# Designing a minibinder against peptidoglycan-associated lipoprotein

The target is peptidoglycan-associated lipoprotein from Gammaproteobacteria.

Target sequence: MNFNRYVKLVLCLLATTVIASCSSNIGEVNSENSGAERSQNEANARRTEDAEAERQARTAVAEERKRRSALATRVFYFDFDISEFNPADRDILNYHAQDLASNSNKRIRVEGHADERGTREYNLALGERRANNVVNYLIVNGAARSQIESVSYGEERPADRSDSEASYQRNRRVELIFD

Starting binder: MREARRFKRRAERAKKMPLDERGLREARRVLADLFRYIKANIGRMSDEEAEFIFYEVIIPLVERREETERAIAARQ

The two are predicted to dock like this:
Amino acid sequence: MNFNRYVKLVLCLLATTVIASCSSNIGEVNSENSGAERSQNEANARRTEDAEAERQARTAVAEERKRRSALATRVFYFDFDISEFNPADRDILNYHAQDLASNSNKRIRVEGHADERGTREYNLALGERRANNVVNYLIVNGAARSQIESVSYGEERPADRSDSEASYQRNRRVELIFD
Amino acid sequence: MREARRFKRRAERAKKMPLDERGLREARRVLADLFRYIKANIGRMSDEEAEFIFYEVIIPLVERREETERAIAARQ
């Protein structure tokens, strides 16, 4: 599904709710109501319709903000010696997976990293497991395998070369690279 | 696309309104009129027009309405 299609689906959803919200008050068919009461009922129906559409527009805008923020997040951090990504990152990764699913020509590289503690061989394998866990999550959630290249750099490409805990934390990461 | 640009101009005028109940009502009115336009035209609307409406009209109007609501609440 391409980007244009997403926006049209959002607009279609906005358009369809207008009809449904009015139907329950139209049950005055064959009513002895005056023209003034009918006019008031029509005004109330329009007000309800407008409020519903406004609420859906607010929801659509909030969802678009979340999508853009999630797609701007391209680095995911890991705890020491842990290869599983933080469960709090699931929502962000879901947006990445959906973006890949809706853009079949998009390609990404997933790069796994570790801090320098341990052997180079151990850290190469740890980075590979980190990258693979992210890749598998993306595929389960709709990305195609052909869209994703996976690589581990182990400890060889640090984001920060200091030997503080803050530096180690920044190095324990997976990066999503878009070309 | 001519109508979408007219809605953008209405949205820009609404954004010049004070951050009060009048400005809030005007933003709501423009949105309501826009939704009726979308309903009537979505079946033949181009992708370009749909994208323009969403990003250039709907998002700025919703954001202005939220800003106005916050300003009204802050005076409370």

All structures and all effects of sequence changes described here are computed predictions, not measurements.

## Round 1: R28E and I38V

Replacing the binder's R28 with glutamate and I38 with valine leaves predicted affinity about the same. Position 28 loses its salt bridge to target E54, and the shorter valine only grazes target L11 and A15. Neither original contact seems essential here. The starting design remains the parent, the best design so far, on which each round builds.

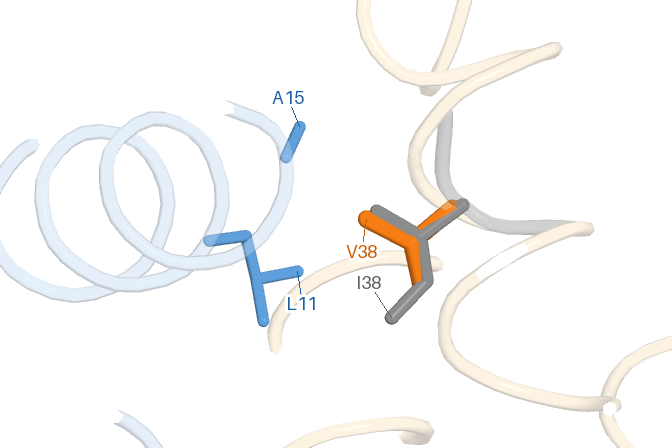
I38V beside target L11 and A15, with the old side chain gray, the new one orange and target residues blue. Each close-up shows one of several predicted models, with close polar atoms joined by dashes; the description keeps to bonds found in a majority of the models.

## Round 2: F54N, Y55F and E63Y

With F54N, Y55F and E63Y, predicted affinity falls sharply. In the parent, F54 rests against target V7, V10, L11 and E64, Y55 hydrogen-bonds to target E64, and E63 is peripheral. The variant cannot be placed reliably. Losing a hydrophobic ring and a bonding hydroxyl may explain this, but the effects cannot be separated. The parent stays.

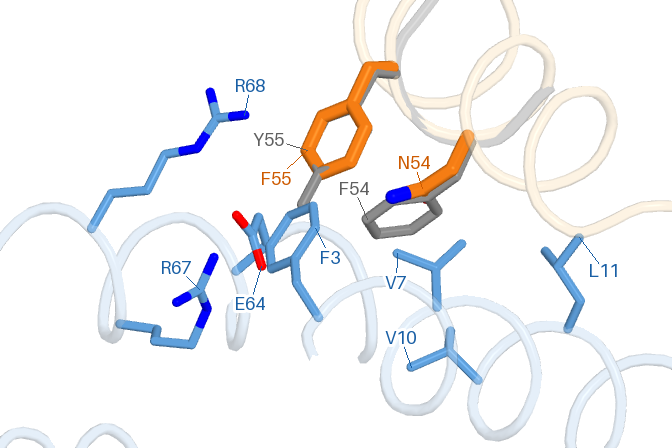
F54N and Y55F, overlaid on the parent's pose, near target V7, V10, L11 and E64.

## Round 3: D47L, E63W and E66Y

The variant carrying D47L, E63W and E66Y is expected to be a much weaker binder and is dropped. The parent's D47 and E66 form salt bridges with target K8 and R65, respectively. No dependable arrangement emerges for the variant, possibly because large uncharged groups replace three acids near positive target residues.

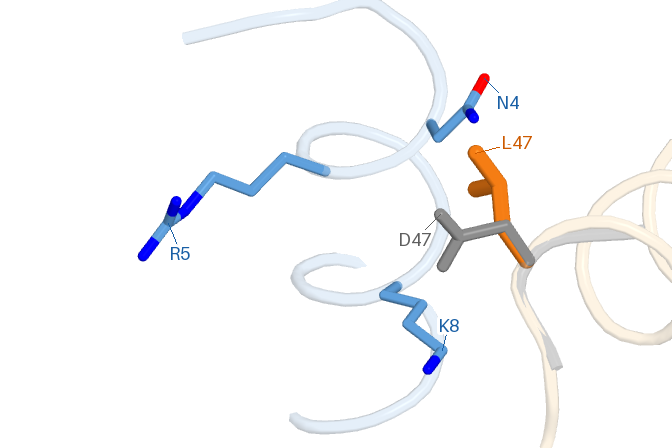
D47L, overlaid on the parent's pose, near target N4, R5 and K8.

## Round 4: Y55R and T68I

Together, Y55R and T68I are predicted to be helpful, and both enter the parent. Binder position 55 gives up its hydrogen bond to target E64 and now lies against target F3, close to the like charges of target R67 and R68. Binder position 68 makes no lasting contact before or after. Packing elsewhere is both gained and lost, so the contacts do not readily explain the improvement.

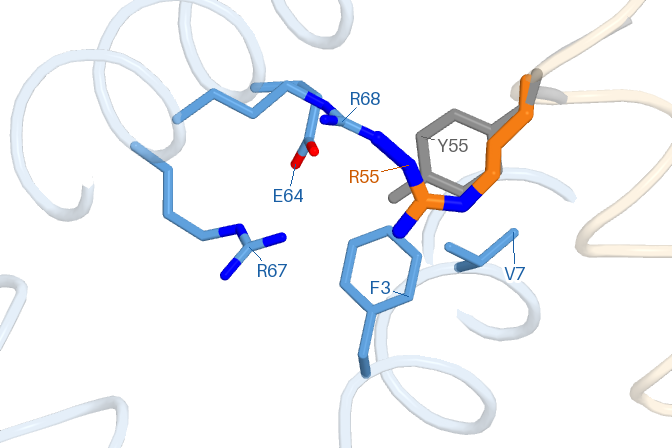
Y55R among target F3, V7, E64, R67 and R68.

## Round 5: D47M, V62W and E66Y

Combining D47M, V62W and E66Y is predicted to be very harmful, so the parent stands. Its V62 nestles against target A57, R58 and V61, while D47 pairs with target K8 and E66 with target R58 and R65. The variant has no trustworthy placement. Tryptophan may be too large for the valine's site, and the missing acids may also matter.

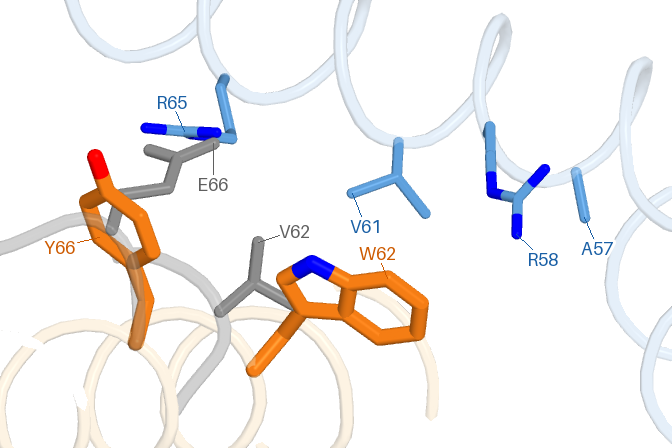
V62W and E66Y beside target A57, R58, V61 and R65.

## Round 6: I59Q

The single replacement I59Q is predicted to be harmless, but brings no clear gain and is not kept. Glutamine touches target V61 as isoleucine does, which suggests that this contact does not require a fully hydrophobic side chain.

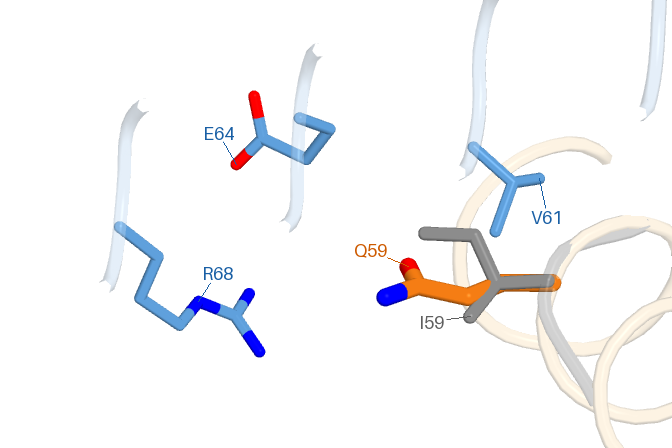
I59Q near target V61, E64 and R68.

## Round 7: R65N

Predicted affinity rises with R65N, which joins the parent. The binder's arginine forms a salt bridge with target E54 but also sits near the positive target R58. Asparagine hydrogen-bonds to the same glutamate without carrying a charge. Relief of repulsion plausibly explains the gain, which comes even though binder E66 loses its bridge to target R58.

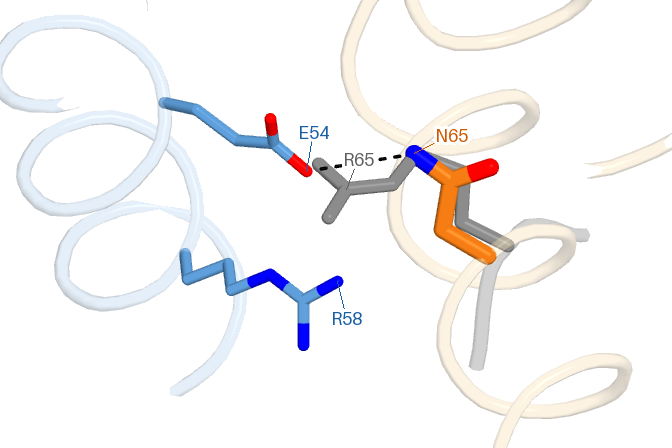
R65N beside target E54 and R58.

## Round 8: F35I

F35I makes little difference to predicted affinity, and the parent is unchanged. Phenylalanine contacts target A53 and E54, whereas isoleucine keeps only A53. Nearby, binder L31 gains contact with target A57, and binder R36 loses its bridge to target D50. An aromatic ring appears unnecessary at position 35.

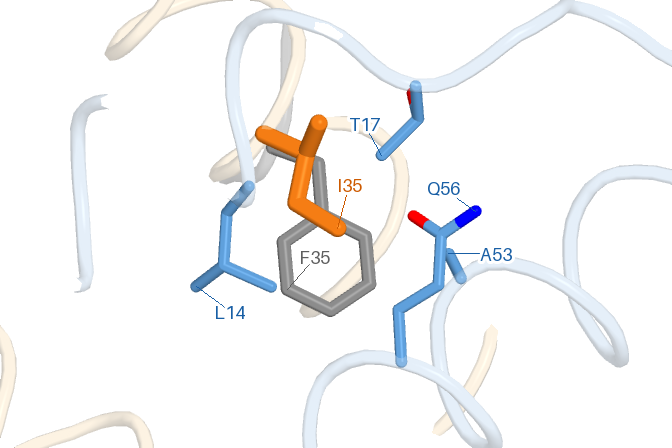
F35I, with the old binder overlaid on the new pose, near target L14, T17, A53 and Q56.

## Round 9: F54V and E63N

F54V with E63N is expected to give a weaker binder and is set aside. The parent's F54 spans two target helices, touching F3, V7 and L11 on one side and A60 and E64 on the other. Valine reaches only V7 and L11. Binder position 63 also trades a salt bridge with target R68 for a hydrogen bond to target R65. Either loss could contribute.

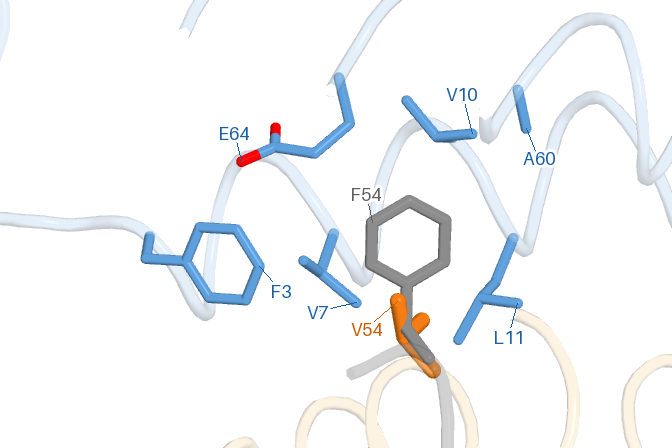
F54V among target F3, V7, V10, L11, A60 and E64.

## Round 10: I59V, V62E and N65V

Predicted affinity falls with I59V, V62E and N65V, and none is retained. Binder V59 still touches target V61. The new E62 bridges to target R58 but approaches the negative target E54, to which binder V65 cannot hydrogen-bond. Exchanging a bonding partner for a like charge near that glutamate may be the cost.

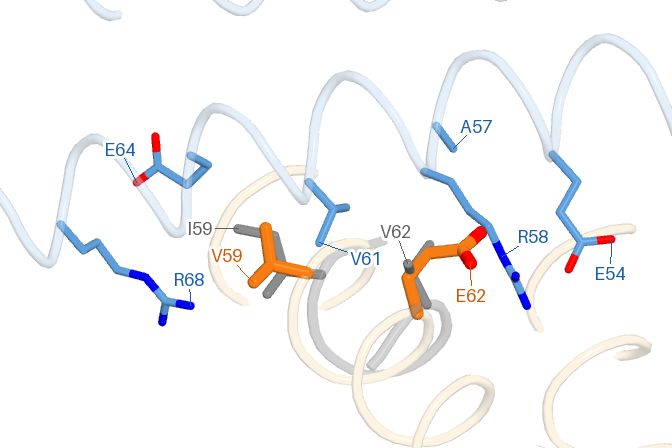
V62E and I59V near target E54, A57, R58 and V61.

## Round 11: A50D and R55M

After A50D and R55M, predicted affinity holds roughly steady, so the parent stays. The binder's new aspartate touches target L11 and forms a salt bridge with target K8, while binder D47 loses its own bridge to that lysine. Methionine keeps the contact with target F3 but sheds both attraction to target E64 and repulsion from target R67. These trades may cancel.

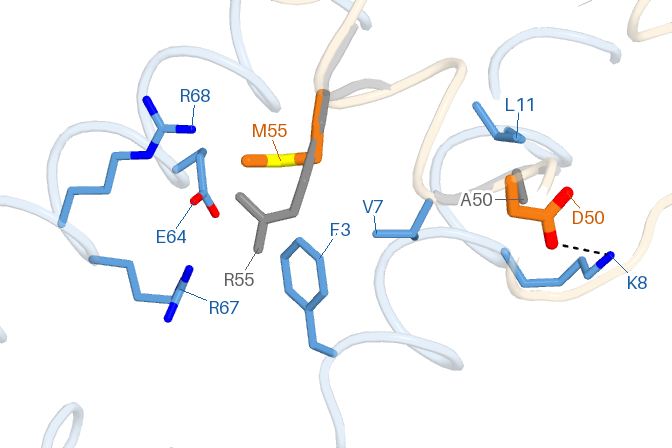
A50D and R55M near target F3, K8, L11, E64 and R67.

## Round 12: K39V, E51R and F54R

The set K39V, E51R and F54R is predicted to be harmful and is discarded. The binder shifts on the target. Its position 39 loses a salt bridge to target E49, while position 51 still touches target F3. Binder R54 pairs with target E64, but nears target R68 and loses target V7, L11 and A60. A charge probably suits this largely hydrophobic site poorly, though its effect is not isolated.

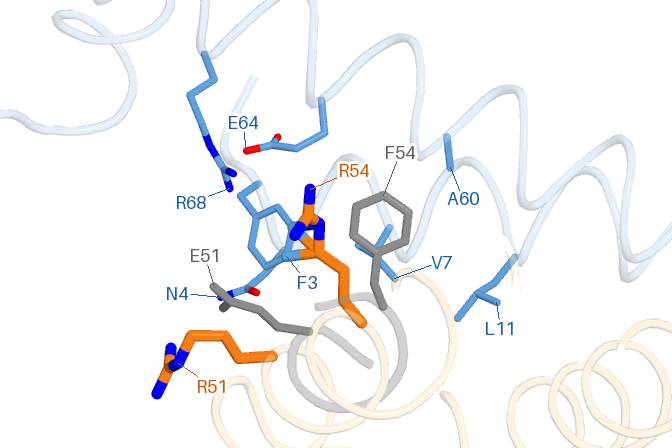
F54R and E51R among target F3, V7, L11, E64 and R68.

## Round 13: F35I, A50D and R55Y

With F35I, A50D and R55Y, the design is expected to be a stronger binder and becomes the parent. Binder I35 touches target I19 and A53, and binder D50 again takes over the bridge to target K8. The restored Y55 meets target V7 and hydrogen-bonds to target E64, without placing a positive charge near target R67.

F35I alone and A50D alongside methionine are both about neutral, which might point to tyrosine. Yet round 4 improves while removing that tyrosine, so the benefit may depend on the combination.

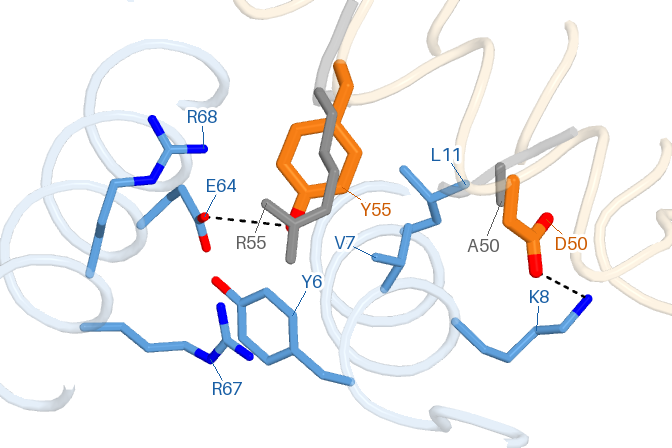
R55Y and A50D near target V7, K8, L11, E64 and R67.

## Round 14: R28V, L31S and R36E

Introducing R28V, L31S and R36E lowers predicted affinity steeply, and the parent is kept. Its R28 and R36 form salt bridges with target E54 and E49, respectively, and its L31 lies against target E54 and A57. The variant's position is too uncertain to interpret. Since round 1 tolerates losing R28, the other replacements or the accumulated losses may matter more, although the parent has since changed.

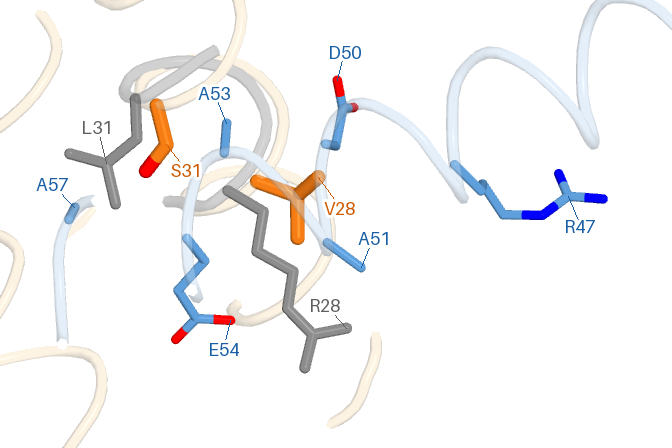
R28V and L31S, overlaid on the parent's pose, near target D50, A51, E54 and A57.

## Round 15: I42F

I42F is predicted to be harmless but offers no advantage, and is not adopted. In this binder loop, phenylalanine keeps isoleucine's contacts with target L11 and C12 and also reaches target K8. The site apparently accepts extra bulk without rewarding it.

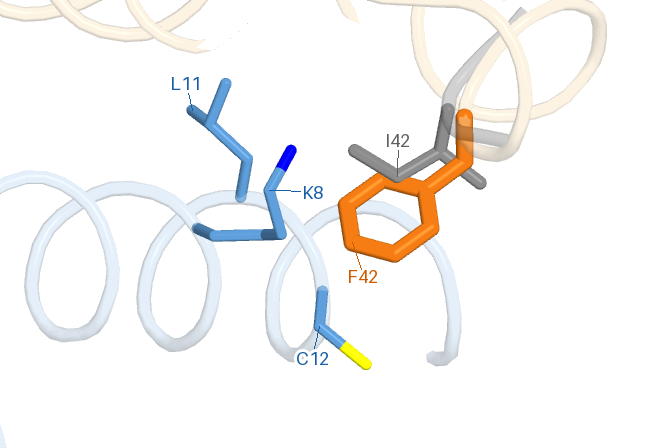
I42F beside target K8, L11 and C12.

## What this target wants from a binder

The best design comes from round 13 and is predicted to bind far more strongly than the start. It carries F35I, A50D, R65N and T68I, with position 55 back to tyrosine.

Final binder: MREARRFKRRAERAKKMPLDERGLREARRVLADLIRYIKANIGRMSDEEDEFIFYEVIIPLVERNEEIERAIAARQ

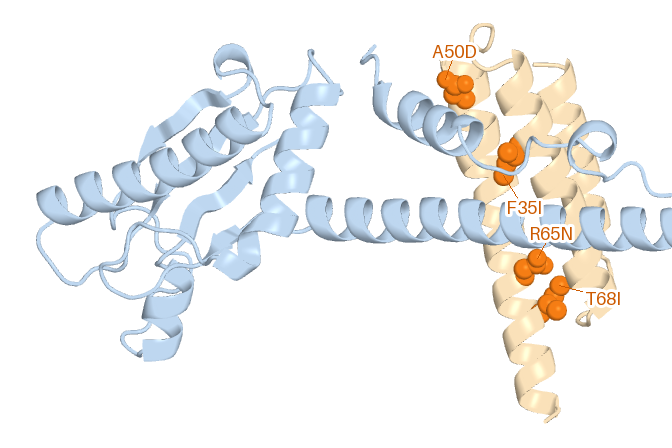
The final complex, with the target pale blue, the binder pale orange and side chains that differ from the start as orange spheres.

The predictions favor a hydrophobic center, with binder F54 against target V7, V10 and L11, and a compact V62 against target A57 and V61. Every variant altering either fares worse, though always with other replacements present. Binder positions 35 and 42 accept either isoleucine or phenylalanine, and 59 tolerates glutamine.

Around that center, they favor acids at binder 47 or 50 facing target K8, and at 63 and 66 facing target R65. Where the target mixes charges, neutral hydrogen-bonding groups do well: most clearly binder N65 at target E54 and, in the final combination, binder Y55 at target E64.

The predictions argue against shrinking or charging binder F54, putting bulk or charge at 62, stripping several acids from the binder's third helix, or giving up its R28, L31 and R36 together.